# Mutating a nanobody against ACR, step by step

The target was ACR, from Methanosarcinaceae.

Target sequence: MILKANGECIASDVEFAESYFQQIKGLMFRKQLPMESALIFVMDKAKTISIHMLFVNFPIDVLFLDENKNILKISTLRPWTGFAWSRDTRYIIEMNAGMASKSSLKAGEKLSFRSGTD

Starting nanobody, numbered sequentially along the chain: EVQLVESGGGVVQPGGSLRLSCAASGFTIRLHLVYWYRQAAGIERELIASIDILGMIAYADSVKGRFTISRDNSENTMYLQMNSLRAEDTGLYYCVKHEQTLPHVIDLDENVHWGQGTLVTVSS

Folding the sequences together gives this model.
């Protein structure tokens, strides 16, 4: 699960995309993402990372996080045409569009979640 | 062989405009993610503008509203129109081509081809 600093849960069903193939595919060819679900991408170090929405059929919210799990950038990406990038990115969190707004997430907030590298 | 040749750099006064060109050879610019980096002396390079294979464009906040990226597929050339130039825009401007287009997550600093750069100097 992914938590705000105040303990509020923003996603309860978390999937990790740690393998090369999972990072290539992401959410491609899926019909939907369950409402309380998130997909987390873990980089091996901070990088400049782009996300495109080719073959993704639903809108998503994308959070770019630094190595301390602080939100660097929040983007809402349209199906197929969505495109964004961010510097210094260690983690990427993808959720259904609207979930960042519903949880009142803002750049600079620190999130909590367990990963294989924690 | 892949080549990227930047041109159009020069000296300009604050508030002025320049148009940079990046002529591509050895690949079709339409089929790749292409972007502009800039680097001022003593500072880490900054990704400032990108255009993807669908023509979707993203900018750094530092240049949004002042710079416009475009491409001309018939000339196999990418452009950067720079308006309202400021002293902090001074630097070496590189065009970059990424080798991958299909992965959902792309590391923009790896598997890339760089041009040689063109110098932009904004001075009063």
């Amino acid at each position: 699960m992914i938590l705000k600093a105040n303990g509020e849960c923003i996603a309860s069903d978390v999937e990790f995309a740690e393998s090369y193939f999972q990072q290539i595919k992401g959410l491609m060819f899926r019909k939907q993402l369950p409402m309380e679900s998130a997909l987390i991408f873990v980089m091996d170090k901070a990088k400049t990372i782009s996300i495109h929405m080719l073959f993704v059929n639903f809108p998503i919210d994308v959070l770019f996080l630094d190595e301390n799990k602080n939100i660097l950038k929040i983007s809402t990406l349209r199906p197929w045409t969505g495109f964004a990038w961010s510097r210094d990115t260690r983690y990427i969190i993808e959720m259904n569009a609207g979930m960042a707004s519903k949880s009142s997430l803002k750049a600079g907030e620190k999130l909590s979640f367990r990963s294989g590298t924690d | 062989e892949v080549q990227l040749v930047e041109s159009g750099g020069g000296v300009v006064q604050p508030g002025g405009s320049l148009r940079l060109s990046c002529a591509a050879s050895g690949f079709t610019i339409r089929l790749h993610l292409v972007y502009w980096y800039r680097q001022a002396a003593g500072i880490e390079r900054e990704l400032i503008a990108s255009i993807d294979i669908l023509g979707m464009i993203a900018y750094a906040d530092s240049v949004k509203g002042r710079f416009t990226i475009s491409r001309d597929n018939s000339e196999n050339t990418m452009y950067l129109q720079m308006n309202s130039l400021r002293a902090e825009d001074t630097g070496l401007y590189y065009c970059v081509k990424h080798e991958q287009t299909l992965p959902h997550v792309i590391d923009l600093d790896e598997n890339v081809h760089w041009g040689q750069g063109t110098l932009v100097t904004v001075s009063s």

All structures and effects on binding described here were computed, not measured.

## Step 1: V105Y + D109G

Swapping in V105Y + D109G was predicted to make the nanobody a far weaker binder. In its CDR3 loop, V105 had rested against the target's hydrophobic F41, I49 and I51, while D109 had hydrogen-bonded to target T48. The mutant could not be placed reliably on the target. Tyrosine may have been too bulky, or glycine may have loosened the loop.

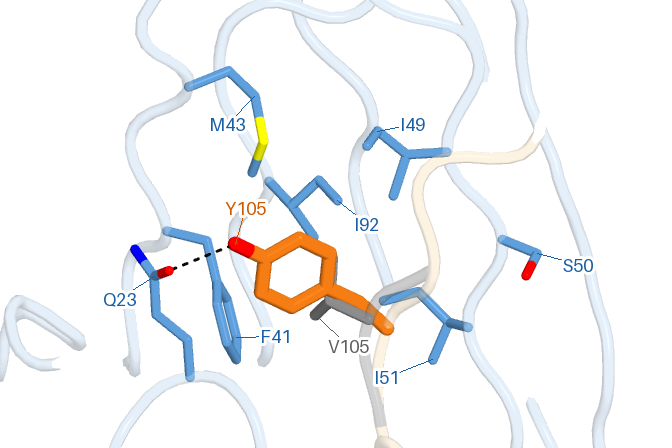
V105Y near target F41, I49 and I51, with the old side chain in gray, the new one in orange and target residues in blue. The close-ups each come from a single predicted structure, whose polar contacts are dashed; the text goes by what most predictions agree on, which may be fewer bonds.

## Step 2: Q100Y + L108F

The Q100Y + L108F variant looked, in the model, like a far worse binder than the running best, still the starting design. Binder Q100 had only grazed target Y20, whereas L108 had fitted against target T48, S50 and W85. No dependable binding arrangement emerged. A rigid ring at 108 may have crowded that site, though the tyrosine could also have contributed.

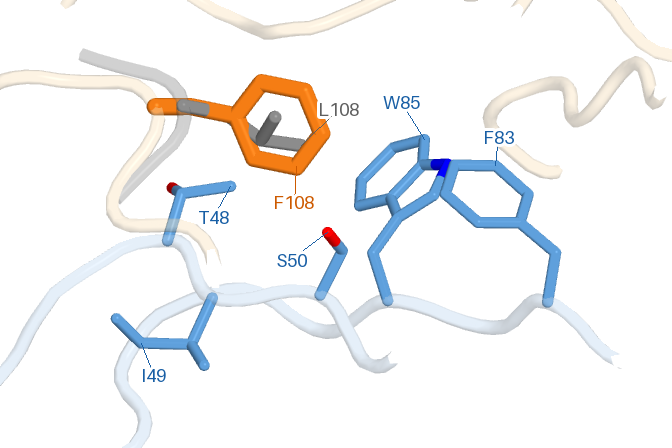
L108F beside target T48, S50 and W85.

## Step 3: L33V + H104L

The L33V + H104L mutant was expected to bind far less avidly than the running best. Binder L33, in CDR1, had touched target F83, and H104, in CDR3, had hydrogen-bonded to target E94 and the backbone of H52. Valine has less reach, and leucine cannot make side-chain hydrogen bonds. Either loss could have mattered, but the modelled complex was too uncertain to interpret.

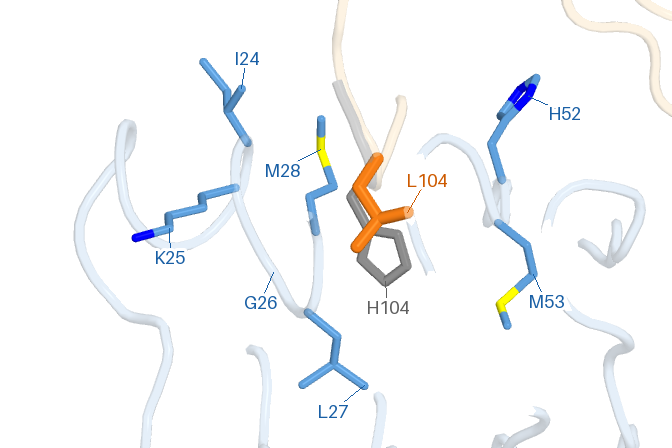
H104L among target I24, G26 and H52.

## Step 4: P103A + D109E

The predicted affinity conferred by P103A + D109E exceeded that of the running best, and both mutations were carried forward. Binder A103 still touched target I24 but lacked proline's backbone hydrogen bond to target H52. E109 lay against target T48, the aspartate's former hydrogen-bond partner.

Nearby, binder V105 gained a backbone hydrogen bond with target Q23, and L102 traded its bond to target H52 for contact with target L54. Removing proline's constraint may have let CDR3 settle differently, although neither mutation was tried alone.

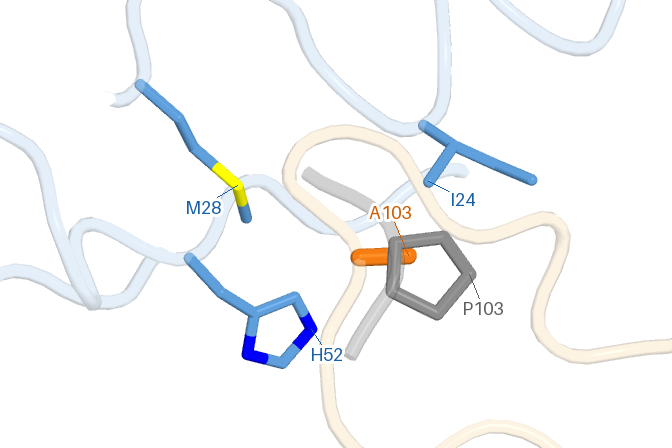
P103A next to target I24, M28 and H52.

## Step 5: L108D

Introducing L108D left the nanobody a far weaker binder in the prediction. The aspartate kept the backbone hydrogen bond with target T48 and added hydrogen bonds to target S50, but lost leucine's contact with W85. Binder L33 also parted from target F83. The new bonds probably could not repay the cost of stripping water from a charged group in a spot that had held a hydrophobic side chain.

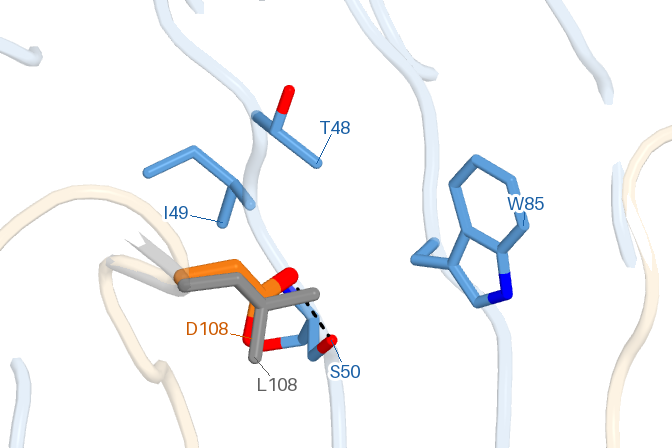
L108D alongside target T48, S50 and W85.

## Step 6: L33I + H104R

The L33I + H104R variant was modelled as a far worse binder than the running best. Binder L33 had touched target H52 and F83, but isoleucine, which branches closer to the backbone, made no lasting contact. R104 formed a salt bridge with target E94 and reached M28 and V56, giving up histidine's contacts with G26 and F41. With gains and losses mixed, this step alone could not assign the blame.

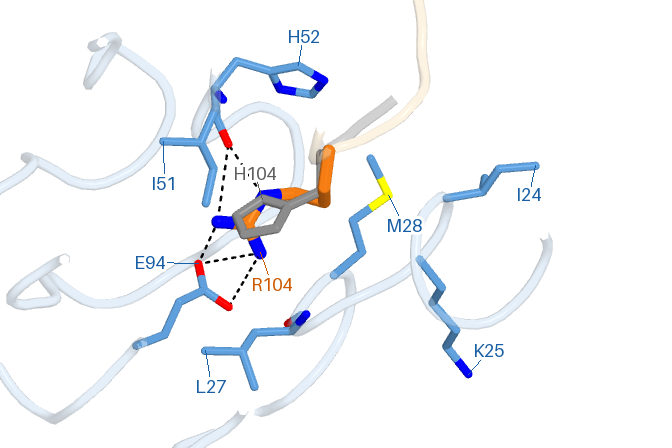
H104R with target M28, H52 and E94.

## Step 7: D52F + V105I

The D52F + V105I mutant was predicted to bind more avidly than the running best, and took its place. In CDR2, D52 had sat against target F83, whereas F52 met target H52. Its neighbors I53 and M56 gained contacts with target L54 and H52, respectively.

Binder I105 lost valine's contacts with target Q23 but kept F41 and I51 and reached I92. Both mutations added nonpolar surface, a plausible source of the gain.

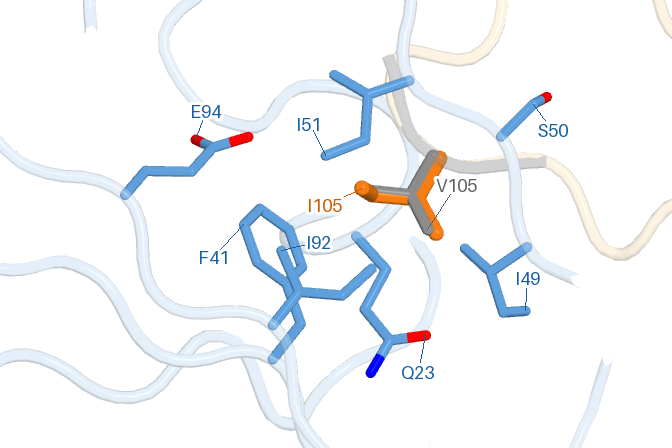
V105I amid target F41, I51 and I92.

## Step 8: H104I + L108S

The computed affinity of H104I + L108S trailed that of the running best. Both positions kept their backbone-to-backbone bonds, but binder I104 lost histidine's side-chain hydrogen bonds to target E94 and H52. S108 hydrogen-bonded to target S50 in place of leucine's snug fit against S50 and W85. Losing polar bonds at one site and hydrophobic bulk at the other may both have hurt.

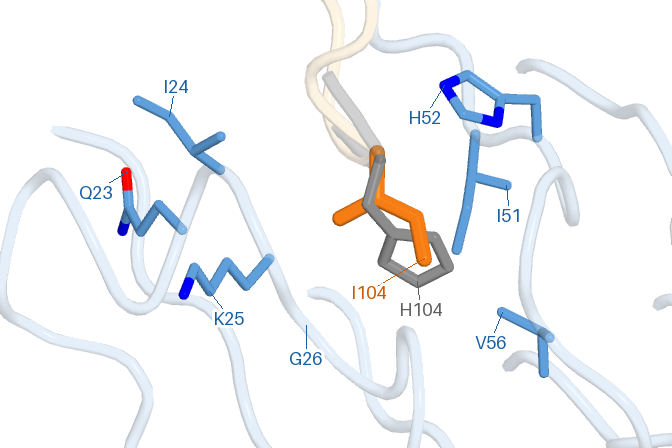
H104I near target I24, I51 and H52.

## Step 9: S50L

Swapping in S50L was predicted to make the nanobody a stronger binder, so the mutation was kept. This CDR2 serine had touched target F83 and hydrogen-bonded to W85, while leucine lay against both rings. Covering the aromatic pair was apparently worth more than the hydrogen bond, even though binder A58 and L108 lost touch with target W85.

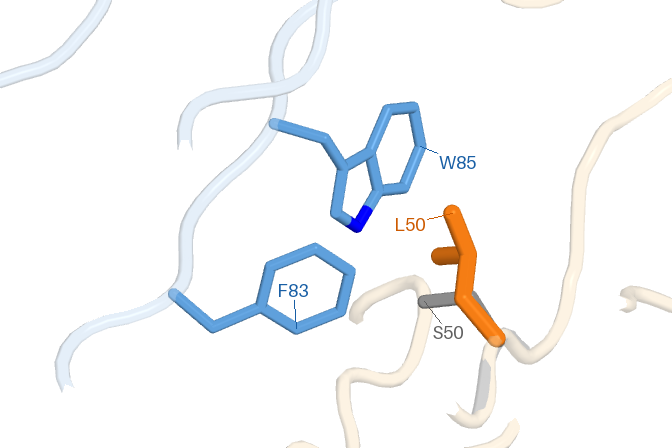
Binder mutation S50L beside target F83 and W85.

## Step 10: L31T + H104R

The L31T + H104R variant looked like a better binder in the model and became the running best. Neither residue at CDR1 position 31 made a lasting target contact. R104 kept the hydrogen bonds to the backbone of target I24 and H52, and replaced histidine's hydrogen bond to E94 with a salt bridge. Its long side chain also reached target K25, M28 and V56.

Arginine had made similar contacts in step 6, which suggests that the setback there came from L33I or from the different surrounding sequence.

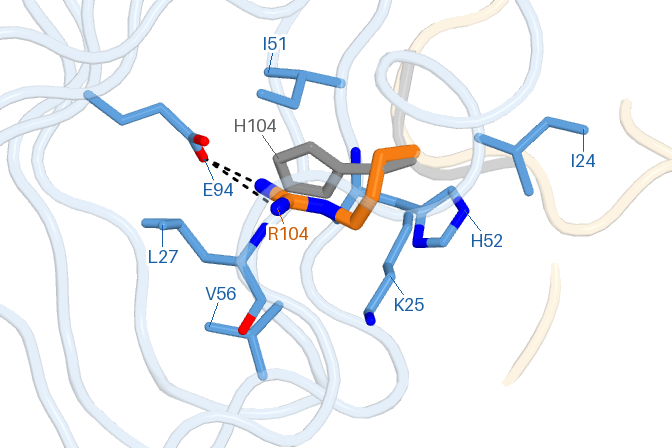
H104R among target K25, V56 and E94.

## Step 11: R104H

The R104H mutant was expected to bind far less avidly than the running best. Histidine returned to target G26 and F41, giving up K25, M28 and V56, and the salt bridge to E94 reverted to a hydrogen bond. Because binder T31 stayed, this reversal isolated position 104. Arginine was strongly preferred in this design, probably for both its charge and its reach.

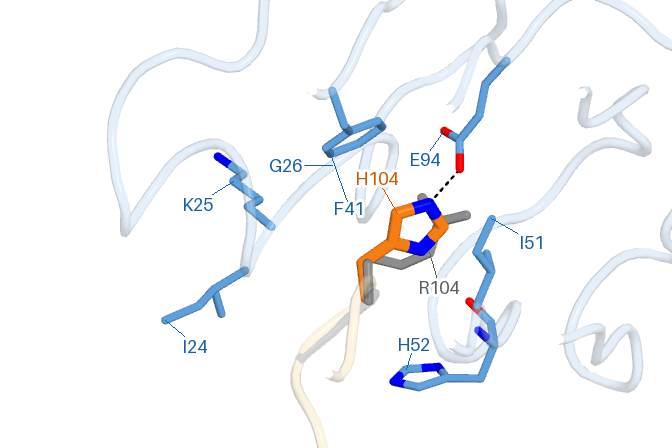
R104H with target G26, F41 and E94.

## Step 12: I106T

The predicted affinity conferred by I106T roughly equaled that of the running best, which retained its isoleucine. Both residues held target S50 through a backbone-to-backbone hydrogen bond. Such a bond does not use the side chain, which probably explains why a smaller, more polar residue with the same branching was tolerated.

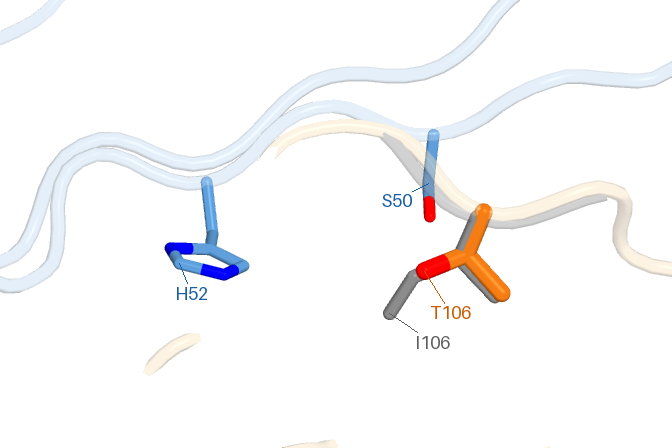
I106T next to target S50 and H52.

## Step 13: F52L + L54F

Introducing F52L + L54F left the nanobody a far weaker predicted binder. Binder L52 still touched target F83 but lost phenylalanine's contact with H52. Binder F54 settled against target L54, which the old leucine had only brushed. Meanwhile, binder I53 lost target L54, and M56 traded target H52 and F83 for L54. Moving the aromatic ring two places along CDR2 seemed to disrupt a fit shared by several residues.

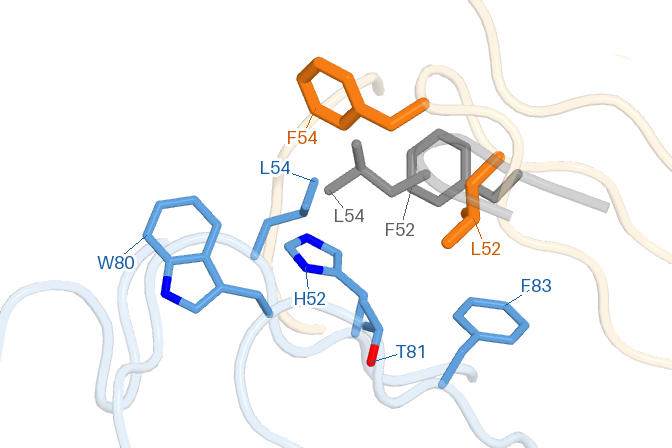
Binder mutations F52L + L54F near target H52, L54 and F83.

## Step 14: R104H + I105V

The R104H + I105V variant was modelled as a far worse binder than the running best. Histidine again forfeited the salt bridge to target E94 and the contacts with M28 and V56. V105 still touched target F41, I49 and I51, and gained a backbone hydrogen bond with Q23. Losing arginine alone had already caused a large drop, so valine's share remained unclear.

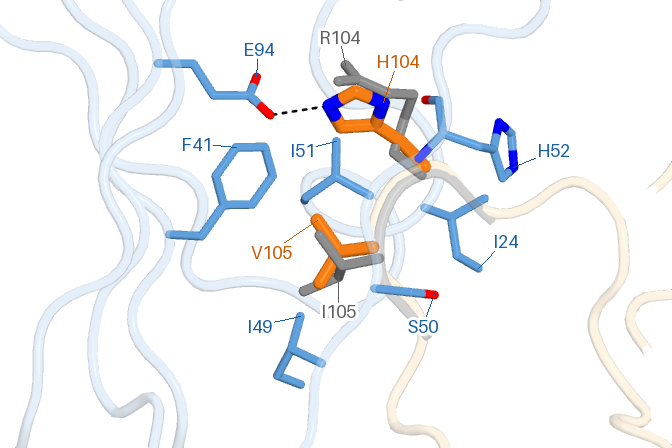
R104H + I105V beside target F41, I51 and E94.

## Step 15: L50H + I106L

The L50H + I106L mutant was predicted to bind far less avidly than the running best. Binder H50 still lay against target F83 and W85, and L106 kept the backbone bond with target S50, so the contacts did little to explain the drop. Polar histidine may have suited the aromatic pair poorly, or position 106 may have needed the β-branching shared by isoleucine and threonine.

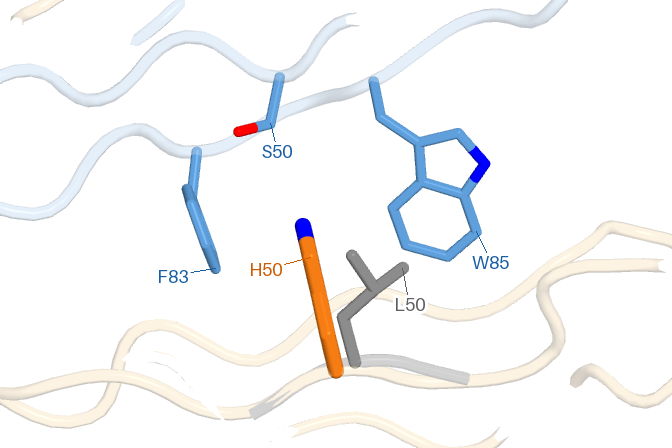
L50H alongside target F83 and W85.

## Step 16: R104D + D107N

The computed affinity of R104D + D107N fell far short of that of the running best. Binder R104 and D107 had formed salt bridges with target E94 and K47, respectively. The mutant gave no trustworthy complex, but aspartate at 104 would probably repel target E94, and neutral asparagine cannot form a salt bridge.

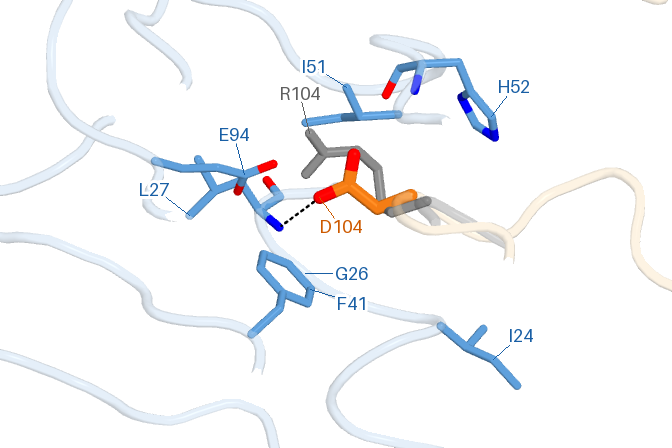
R104D near target I24, H52 and E94.

## The best design

The best design overall came from step 10 and was predicted to bind far better than the starting nanobody. It carried L31T + S50L + D52F + P103A + H104R + V105I + D109E.

Final sequence: EVQLVESGGGVVQPGGSLRLSCAASGFTIRTHLVYWYRQAAGIERELIALIFILGMIAYADSVKGRFTISRDNSENTMYLQMNSLRAEDTGLYYCVKHEQTLARIIDLEENVHWGQGTLVTVSS

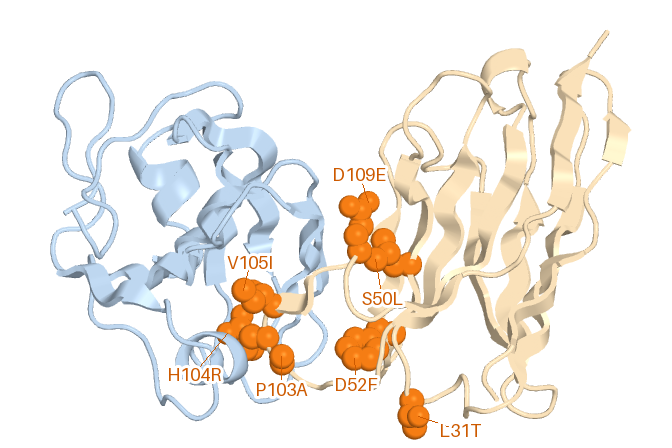
The whole final complex, with the target in pale blue, the binder in pale orange and side chains that differ from the start as orange spheres.

## What ACR wants from a binder

The predictions favored a CDR3 whose backbone hydrogen-bonded to target I24, T48, S50 and H52. Its clearest side-chain preferences were arginine at 104, paired with target E94, and hydrophobic leucine at 108. The best design also set I105 against target F41, I49 and I51, and D107 opposite target K47. Binder A103 and E109 helped as a pair, while position 106 accepted isoleucine or threonine.

In CDR2, the predictions favored nonpolar cover for the target's rings: leucine at 50 on F83 and W85 and, though never tested alone, phenylalanine at 52 on H52 and F83. Leucine at CDR1 position 33 also touched this patch, and both variants that replaced it fared badly alongside other mutations.

The clearest things to avoid were aspartate at 108 and a return to histidine at 104. Paired mutations also cast doubt on aliphatic or acidic residues at 104, aromatic rings at 105 or 108, and histidine at 50.